# Tuning a minibinder against glutaredoxin-1

The target, glutaredoxin-1 from Neocopepoda: MTNKDKSYVEGQIKSKKVFVISKTYCPFATKAKDVLKKYDISPENIEILEIDGSEFCEEIQDYMKSLTGARTVPRVFIGGECIGGGSETESLHKSKKLEPMLKNVGAI

The starting design, an 88-residue minibinder: NEDEELEELERIARYLARQLRRLKRKFRRNPRAGRYAGRIRRIERRFRRVVRAIARGEGPFLALVRAEERIYQDIDDIKAAIDKLERQ

The predicted pose of the binder on its target:
Amino acid sequence: MTNKDKSYVEGQIKSKKVFVISKTYCPFATKAKDVLKKYDISPENIEILEIDGSEFCEEIQDYMKSLTGARTVPRVFIGGECIGGGSETESLHKSKKLEPMLKNVGAI
Amino acid sequence: NEDEELEELERIARYLARQLRRLKRKFRRNPRAGRYAGRIRRIERRFRRVVRAIARGEGPFLALVRAEERIYQDIDDIKAAIDKLERQ
Repeated sequence: MTNKDKSYVEGQIKSKKVFVISKTYCPFATKAKDVLKKYDISPENIEILEIDGSEFCEEIQDYMKSLTGARTVPRVFIGGECIGGGSETESLHKSKKLEPMLKNVGAI
Repeated sequence: NEDEELEELERIARYLARQLRRLKRKFRRNPRAGRYAGRIRRIERRFRRVVRAIARGEGPFLALVRAEERIYQDIDDIKAAIDKLERQ
């Protein structure tokens, strides 16, 4: 069983075409996930990590602060680059920029 | 559509209201957290302005969502700072 700690998160950012740090009941995280669902991303290309209840939750949030400038969820990564949170994800979708990003990294 | 957008803004506002109440309880329980009083008051003022804008149908949806996200970030930053004081 793999610990889903800071090292795991770092690895997923580097290896997954889409990676999302989330909390189950956060409405901003729910928005980002709902937007991404519209694109039929293959399961092997996306990983969503729910960190609420994890013993590594604060460690991961502190790492997100240092890496991206914000510790709150969601943190959405496409091709290893943080695109931001829920509002940024929705903005890219509504402006039709999200689909090209996903295609560019091969997620769809 | 506008109805779904309004419902989303209101859902987020209710979530933020709960988070702000929790922050204020945490603040009141920690006598060393006084340095955050001004920041908490400013967050409350900004939150009230956003709630009023939602109720009045003012401003673009994405601008209001971004304002709500910033409030959430500020609440979480202060919560994390107070948590660190409690561990000292």

The target's site includes a largely nonpolar patch at Tyr25, Cys26, Pro27 and Phe28, a loop carrying Arg71 and Thr72, and polar helical stretches from Glu58 to Lys65 and Gly86 to Lys94. The binder meets it with helices 1 and 3.

Every structure and binding outcome here is computed, and none is measured. Each mutant is made from, and compared with, the best design so far.

## Glu69→Tyr

Would you keep the Glu69→Tyr mutant or drop it?

Prediction: Drop it; modelled binding suffers.

On binder helix 3, Glu69 rests against target Phe28 and hydrogen-bonds to target Ser87 and the Gly86 backbone. Tyrosine keeps the Phe28 contact but bonds to target Thr72 instead. A carboxylate probably suits this spot because the start of a helix, here at Gly86, offers exposed hydrogen-bond donors.

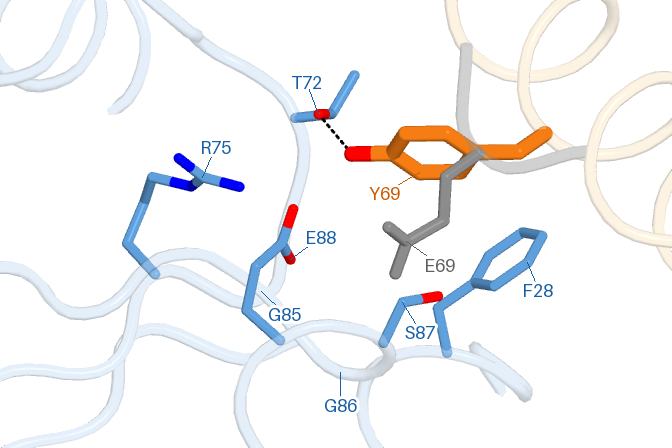
Glu69→Tyr, with the old side chain gray, the new one orange, and target residues including Phe28, Thr72, Gly86 and Ser87 blue. In every panel, a dashed line is a polar contact in that particular model; the text goes by what most predictions agree on, which may be fewer bonds.

## Tyr72→Val

Suppose Tyr72→Val were introduced into the binder. What would happen to its binding?

Prediction: It would probably weaken greatly.

Tyr72, on binder helix 3, lies against target Cys26, Phe28 and Thr72. With valine, the binder cannot be placed reliably on the target. The short, branched side chain presumably cannot span the surface that the ring covers.

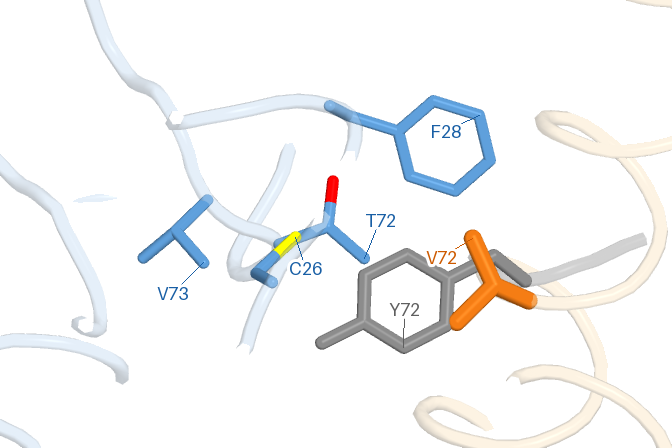
Tyr72→Val beside target Cys26, Phe28, Thr72 and Val73.

## Tyr15→Leu

Is the Tyr15→Leu mutant better than, worse than or the same as the best design so far?

Prediction: Worse.

Both side chains reach from binder helix 1 to target Pro27, but with leucine the binder shifts. Despite new contacts elsewhere, binder Tyr72 and Asp76 leave target Thr72, and Asp76 loses its salt bridge to target Arg71. A flat aromatic face against proline may hold the binder in place better.

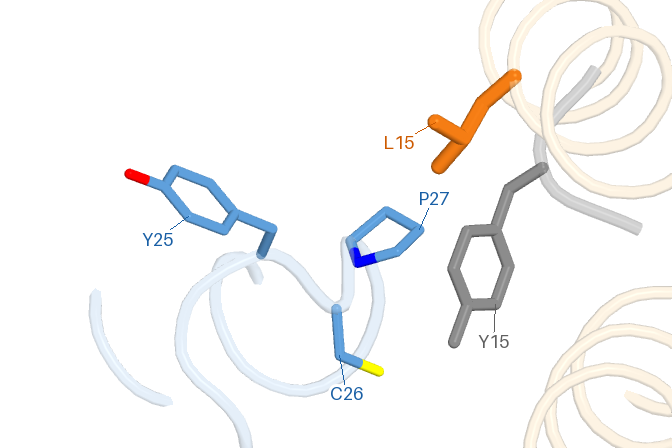
Tyr15→Leu beside target Tyr25, Cys26 and Pro27.

## Arg87→His

What happens to binding in the Arg87→His mutant?

Prediction: It likely stays put, and the starting design is retained.

Arg87, at the end of binder helix 3, forms a salt bridge with target Glu58, whereas histidine finds no lasting partner. An ion pair so near the chain's end may contribute little.

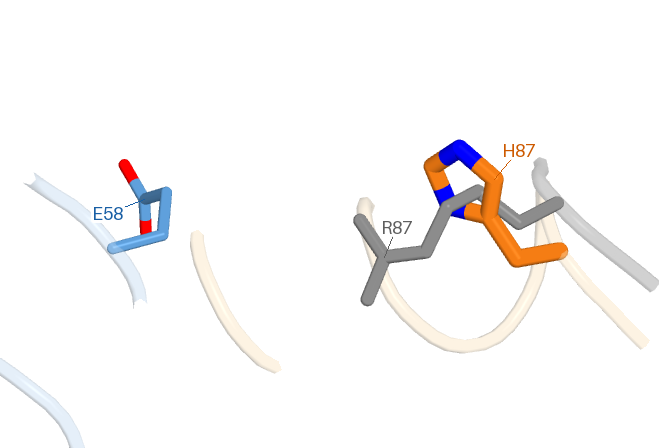
Arg87→His with target Glu58.

## Tyr15→Trp

Would you keep the Tyr15→Trp mutant or drop it?

Prediction: Keep it; modelled binding improves greatly, and Trp15 is carried forward.

Tryptophan preserves the contact with target Pro27 and adds a hydrogen bond to the backbone of target Tyr25. Binder Glu8 also no longer sits near the like-charged target Glu90. Taken with the leucine mutant, this suggests that the site rewards a broad aromatic ring, especially one with a well-placed donor.

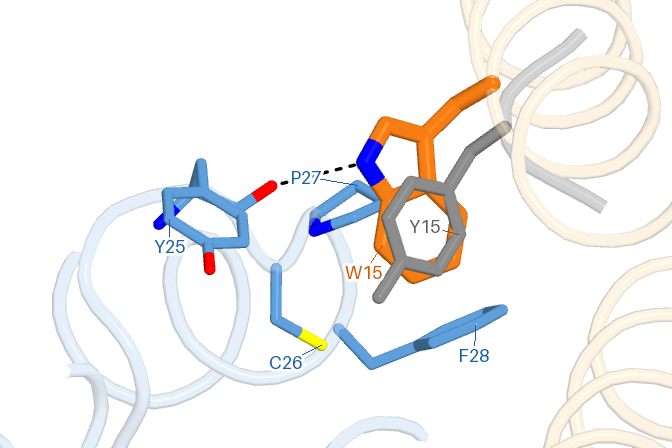
Tyr15→Trp beside target Tyr25, Cys26, Pro27 and Phe28.

## Asn1→Ser

Suppose Asn1→Ser were introduced. What would happen to binding?

Prediction: It would likely improve, so Ser1 joins Trp15 in the best design so far.

Neither residue at the binder's N-terminus stays in touch with the target. New packing appears on helix 3, where binder Phe61 meets target Glu90, binder Leu62 meets target Lys94, and binder Val65 meets target Ser87. That may account for the gain, but the contacts do not explain how serine brings it about.

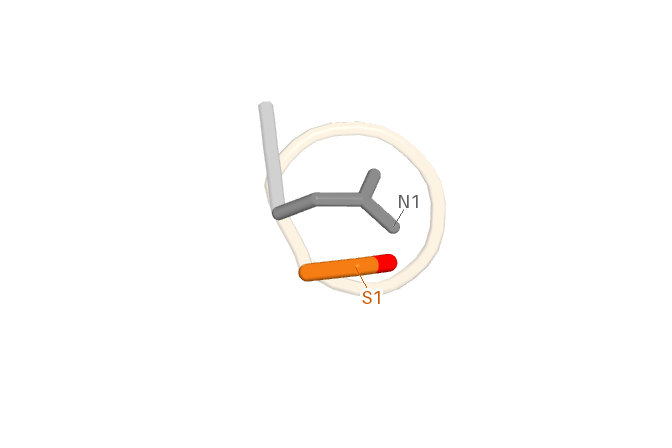
Asn1→Ser, with no target residue near enough to be drawn.

## Tyr72→Asp

Does the Tyr72→Asp mutant bind better than, worse than or the same as the best design so far?

Prediction: Worse.

Aspartate still touches target Phe28 but gives up tyrosine's contact with target Thr72. Binder Leu62 also loses target Glu90 and Lys94. As with valine, a small side chain seems a poor substitute for the ring, and this one brings a charge to a nonpolar surface.

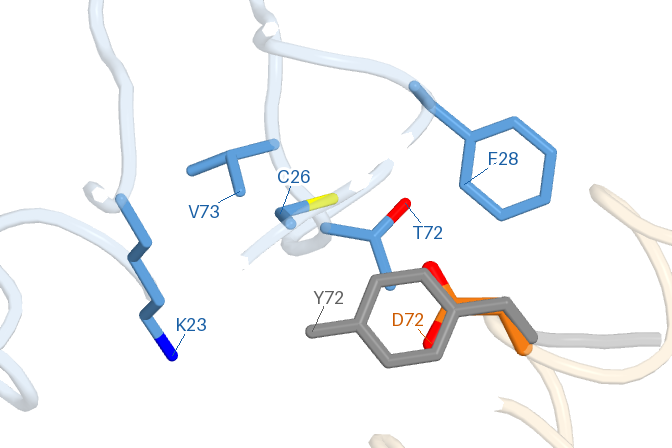
Tyr72→Asp with nearby target residues including Cys26, Phe28 and Thr72.

## Glu8→Asp

What happens to binding in the Glu8→Asp mutant?

Prediction: It likely goes down.

Glu8, on binder helix 1, forms a salt bridge with target Lys31. Aspartate has the same charge but is one carbon shorter and only grazes the lysine, so reach appears to matter. Some helix 3 packing is lost as well.

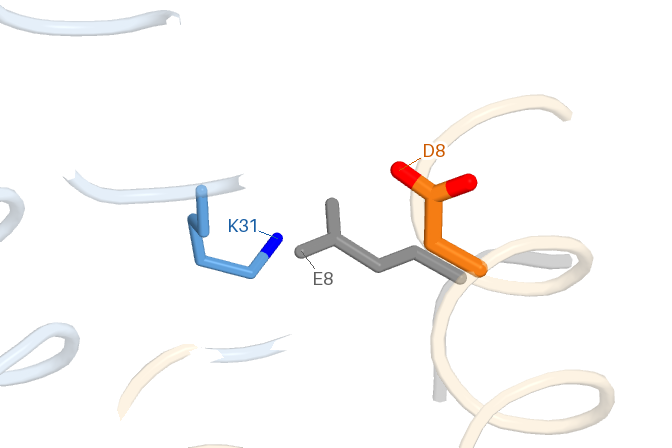
Glu8→Asp with target Lys31.

## Asp76→Glu

Would you keep the Asp76→Glu mutant or drop it?

Prediction: Either way; modelled binding hardly shifts. Asp76 stays.

On binder helix 3, Asp76 hydrogen-bonds to target Gln61, forms a salt bridge with target Arg71 and touches target Thr72. Glutamate keeps only the Thr72 contact, while binder Asp77 takes over the bridge to Arg71. Preserving the local negative charge may make this rearrangement tolerable.

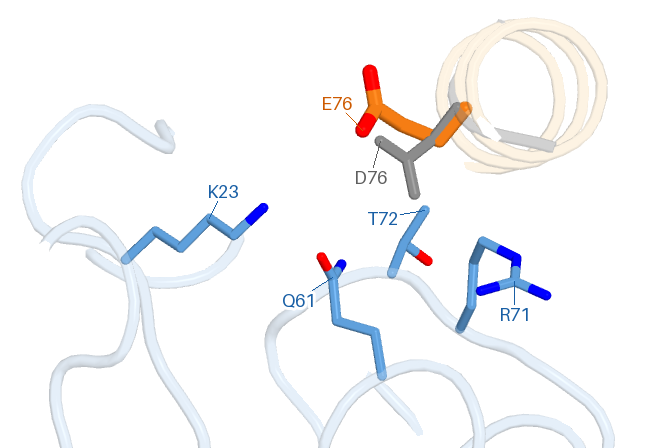
Asp76→Glu among target Lys23, Gln61, Arg71 and Thr72.

## Ala80→Gln

Suppose the binder carried Ala80→Gln. What would happen to its binding?

Prediction: It would probably weaken sharply.

Ala80, on binder helix 3, sits against target Arg71. Glutamine keeps that contact and adds hydrogen bonds to target Asp62 and Arg71. However, binder Trp15 loses its bond to the target's Tyr25 backbone, and binder Asp76 loses its bond to target Gln61. The longer side chain may gain local bonds at the expense of the overall fit.

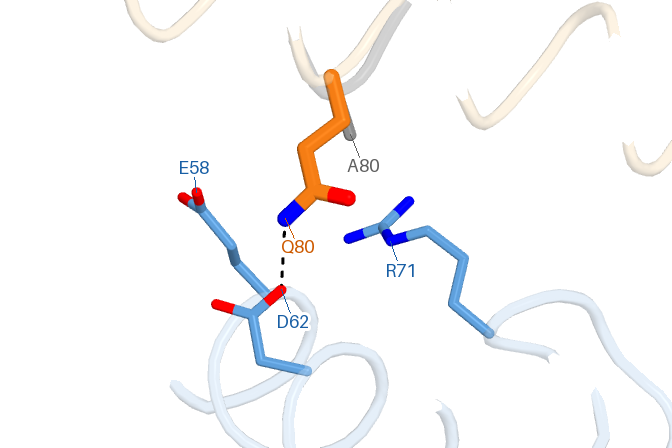
Ala80→Gln beside target Glu58, Asp62 and Arg71.

## Asp76→Ser

Is the Asp76→Ser mutant better than, worse than or the same as the best design so far?

Prediction: Worse.

Serine touches target Arg71 without a salt bridge and loses target Gln61 and Thr72. Binder Asp77 again pairs with Arg71, but binder Lys84 now lies near that arginine, positive against positive. The contrast with glutamate suggests that negative charge at binder position 76 matters more than any particular bond.

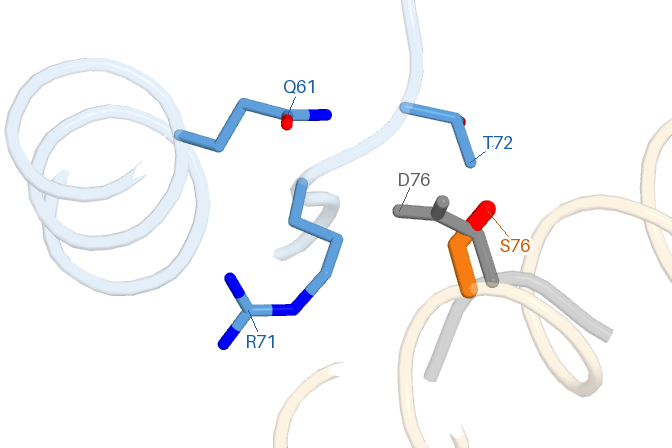
Asp76→Ser with target Gln61, Arg71 and Thr72.

## Glu68→Arg

What happens to binding in the Glu68→Arg mutant?

Prediction: It likely goes down.

Either residue on binder helix 3 leans on target Phe28. Elsewhere, the backbone of binder Val65 gains a hydrogen bond to target Ser87, while binder Leu62 loses target Lys94. These differences do not clearly explain the cost of reversing the charge.

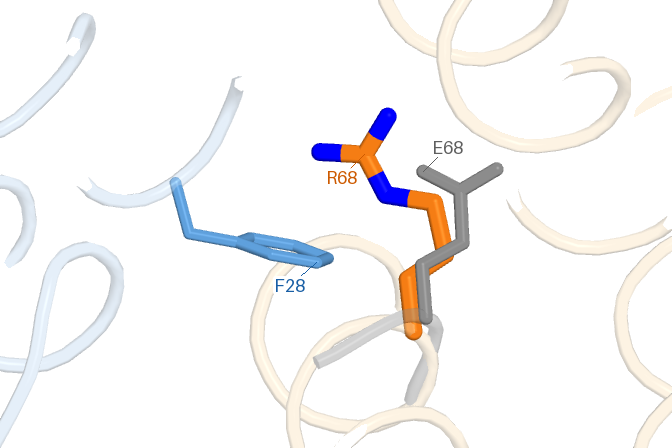
Glu68→Arg beside target Phe28.

## Asp77→Asn

Would you keep the Asp77→Asn mutant or drop it?

Prediction: Drop it; binding is expected to suffer.

Asp77, on binder helix 3, forms a salt bridge with target Lys65. Asparagine, similar in shape but neutral, loses the bridge and merely brushes target Arg71. Binder Phe61, Leu62 and Val65 also lose packing. The missing charge is the likely cause.

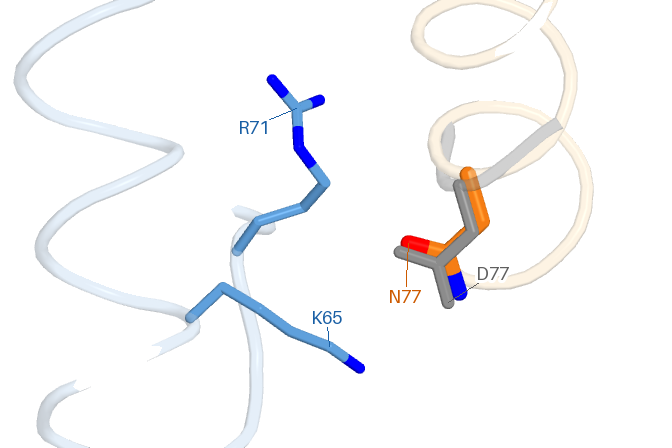
Asp77→Asn with target Lys65 and Arg71.

## Ile12→Ser

Suppose Ile12→Ser were introduced. What would happen to binding?

Prediction: Probably very little, so Ile12 remains.

Like isoleucine, serine on binder helix 1 contacts target Pro27 and Phe28. Amid some reshuffled packing, binder Trp15 now reaches Phe28 too, which may make up for the lost nonpolar bulk.

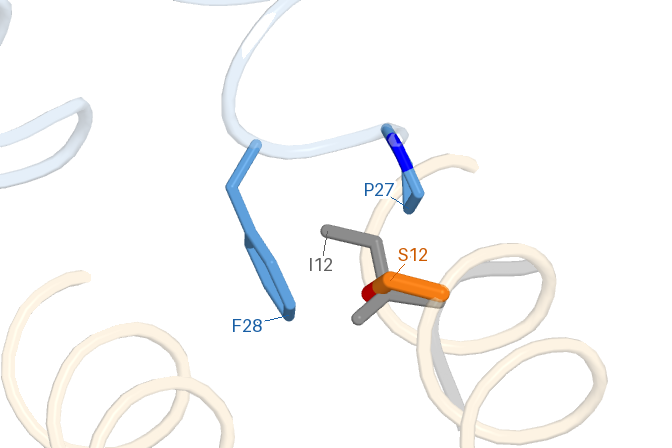
Ile12→Ser beside target Pro27 and Phe28.

## Leu62→Gln

Does the Leu62→Gln mutant bind better than, worse than or the same as the best design so far?

Prediction: About the same, and Leu62 is retained.

Leucine, on binder helix 3, lies along target Glu90, Ser91 and Lys94. Glutamine only skims these and target Ser87. This polar surface probably offers little reward for close hydrophobic packing.

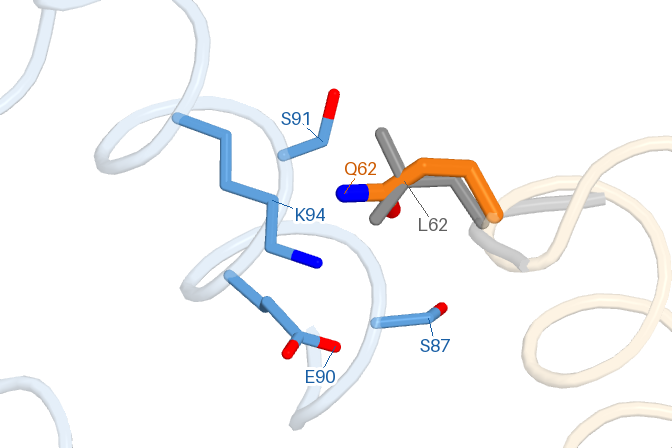
Leu62→Gln with target Ser87, Glu90, Ser91 and Lys94.

## Asp76→Trp

What happens to binding in the Asp76→Trp mutant?

Prediction: It likely falls steeply.

Tryptophan lies against target Arg71 and Thr72 but lacks aspartate's salt bridge and its hydrogen bond to target Gln61. As with serine, binder Asp77 pairs with Arg71 and binder Lys84 comes near it. Binder Tyr72 gains a bond to the target's Val73 backbone, but binder Trp15 loses its bond to target Tyr25. Added bulk probably compounds the loss of charge.

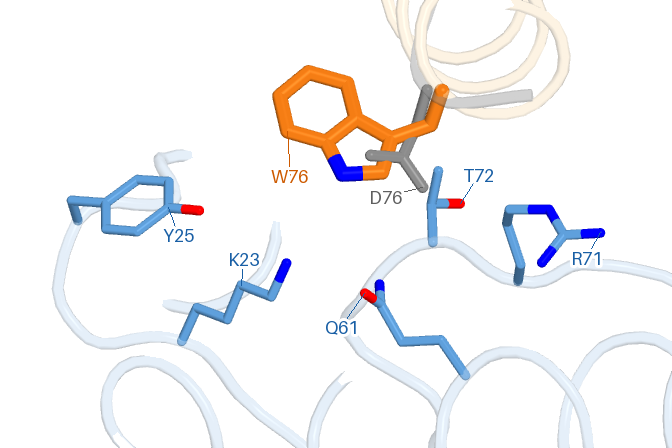
Asp76→Trp among target Lys23, Tyr25, Gln61, Arg71 and Thr72.

## Gln73→Glu

Would you keep the Gln73→Glu mutant or drop it?

Prediction: Either way; computed binding is about level. Gln73 stays.

Both side chains extend from binder helix 3 to rest on target Thr72. They are nearly the same shape, and the contact seems indifferent to the added charge.

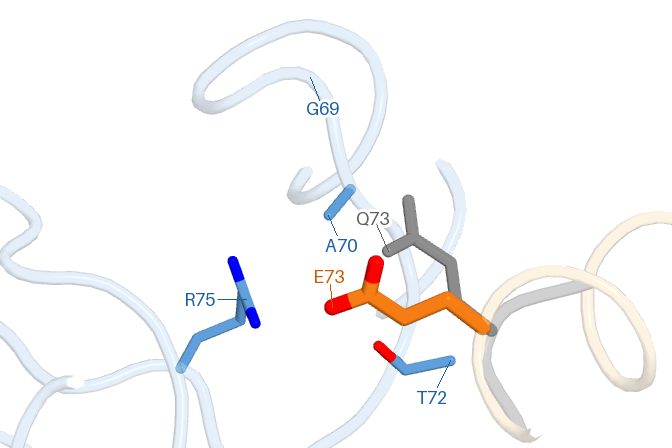
Gln73→Glu near target Gly69, Ala70, Thr72 and Arg75.

## Arg66→Ile

Suppose the binder carried Arg66→Ile. What would happen to its binding?

Prediction: Probably little at all, and the change is not carried forward.

In the best design so far, Arg66 on helix 3 makes only glancing contact with target Ser87. Isoleucine settles against that serine and binder Val65 reaches target Lys31, but binder Phe61 and Leu62 lose target Glu90 and Lys94, respectively. The gains and losses may cancel.

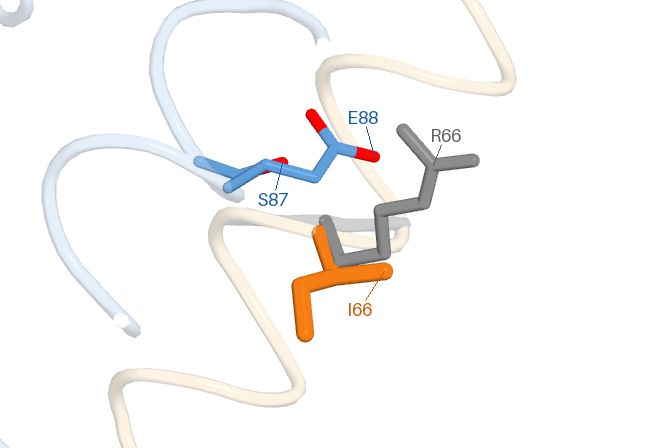
Arg66→Ile beside target Ser87 and Glu88.

## The best design and what the target wants

The best design overall carries Tyr15→Trp and Asn1→Ser: SEDEELEELERIARWLARQLRRLKRKFRRNPRAGRYAGRIRRIERRFRRVVRAIARGEGPFLALVRAEERIYQDIDDIKAAIDKLERQ

It is predicted to bind far better than the starting design, and its interface is modelled with confidence.

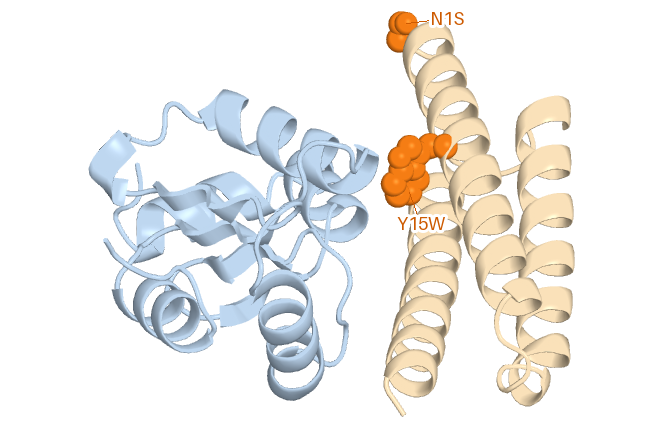
The whole final complex, with the target pale blue, the binder pale orange, and the side chains from Asn1→Ser and Tyr15→Trp as orange spheres.

The predictions favor aromatic rings over the target's nonpolar patch. Tryptophan does best of the residues tried at binder position 15, covering target Pro27 and bonding to the Tyr25 backbone, while binder Tyr72 spans target Phe28 and Thr72.

Around these rings, they favor acidic binder side chains: Glu8 reaching target Lys31, Glu69 at target Gly86 and Ser87, aspartate or glutamate at position 76 near target Arg71 and Thr72, and Asp77 facing target Lys65. They also prefer binder Glu68 to arginine and Ser1 to asparagine, for less clear reasons. Binder positions 12, 62, 66, 73 and 87 each tolerate the one change tried.

The predictions argue against replacing the binder's rings at 15 and 72 with smaller side chains, shortening Glu8, removing the favored negative charges, or putting tryptophan at 76. They also favor keeping binder position 80 small, since new hydrogen bonds there come with losses elsewhere and much weaker predicted binding.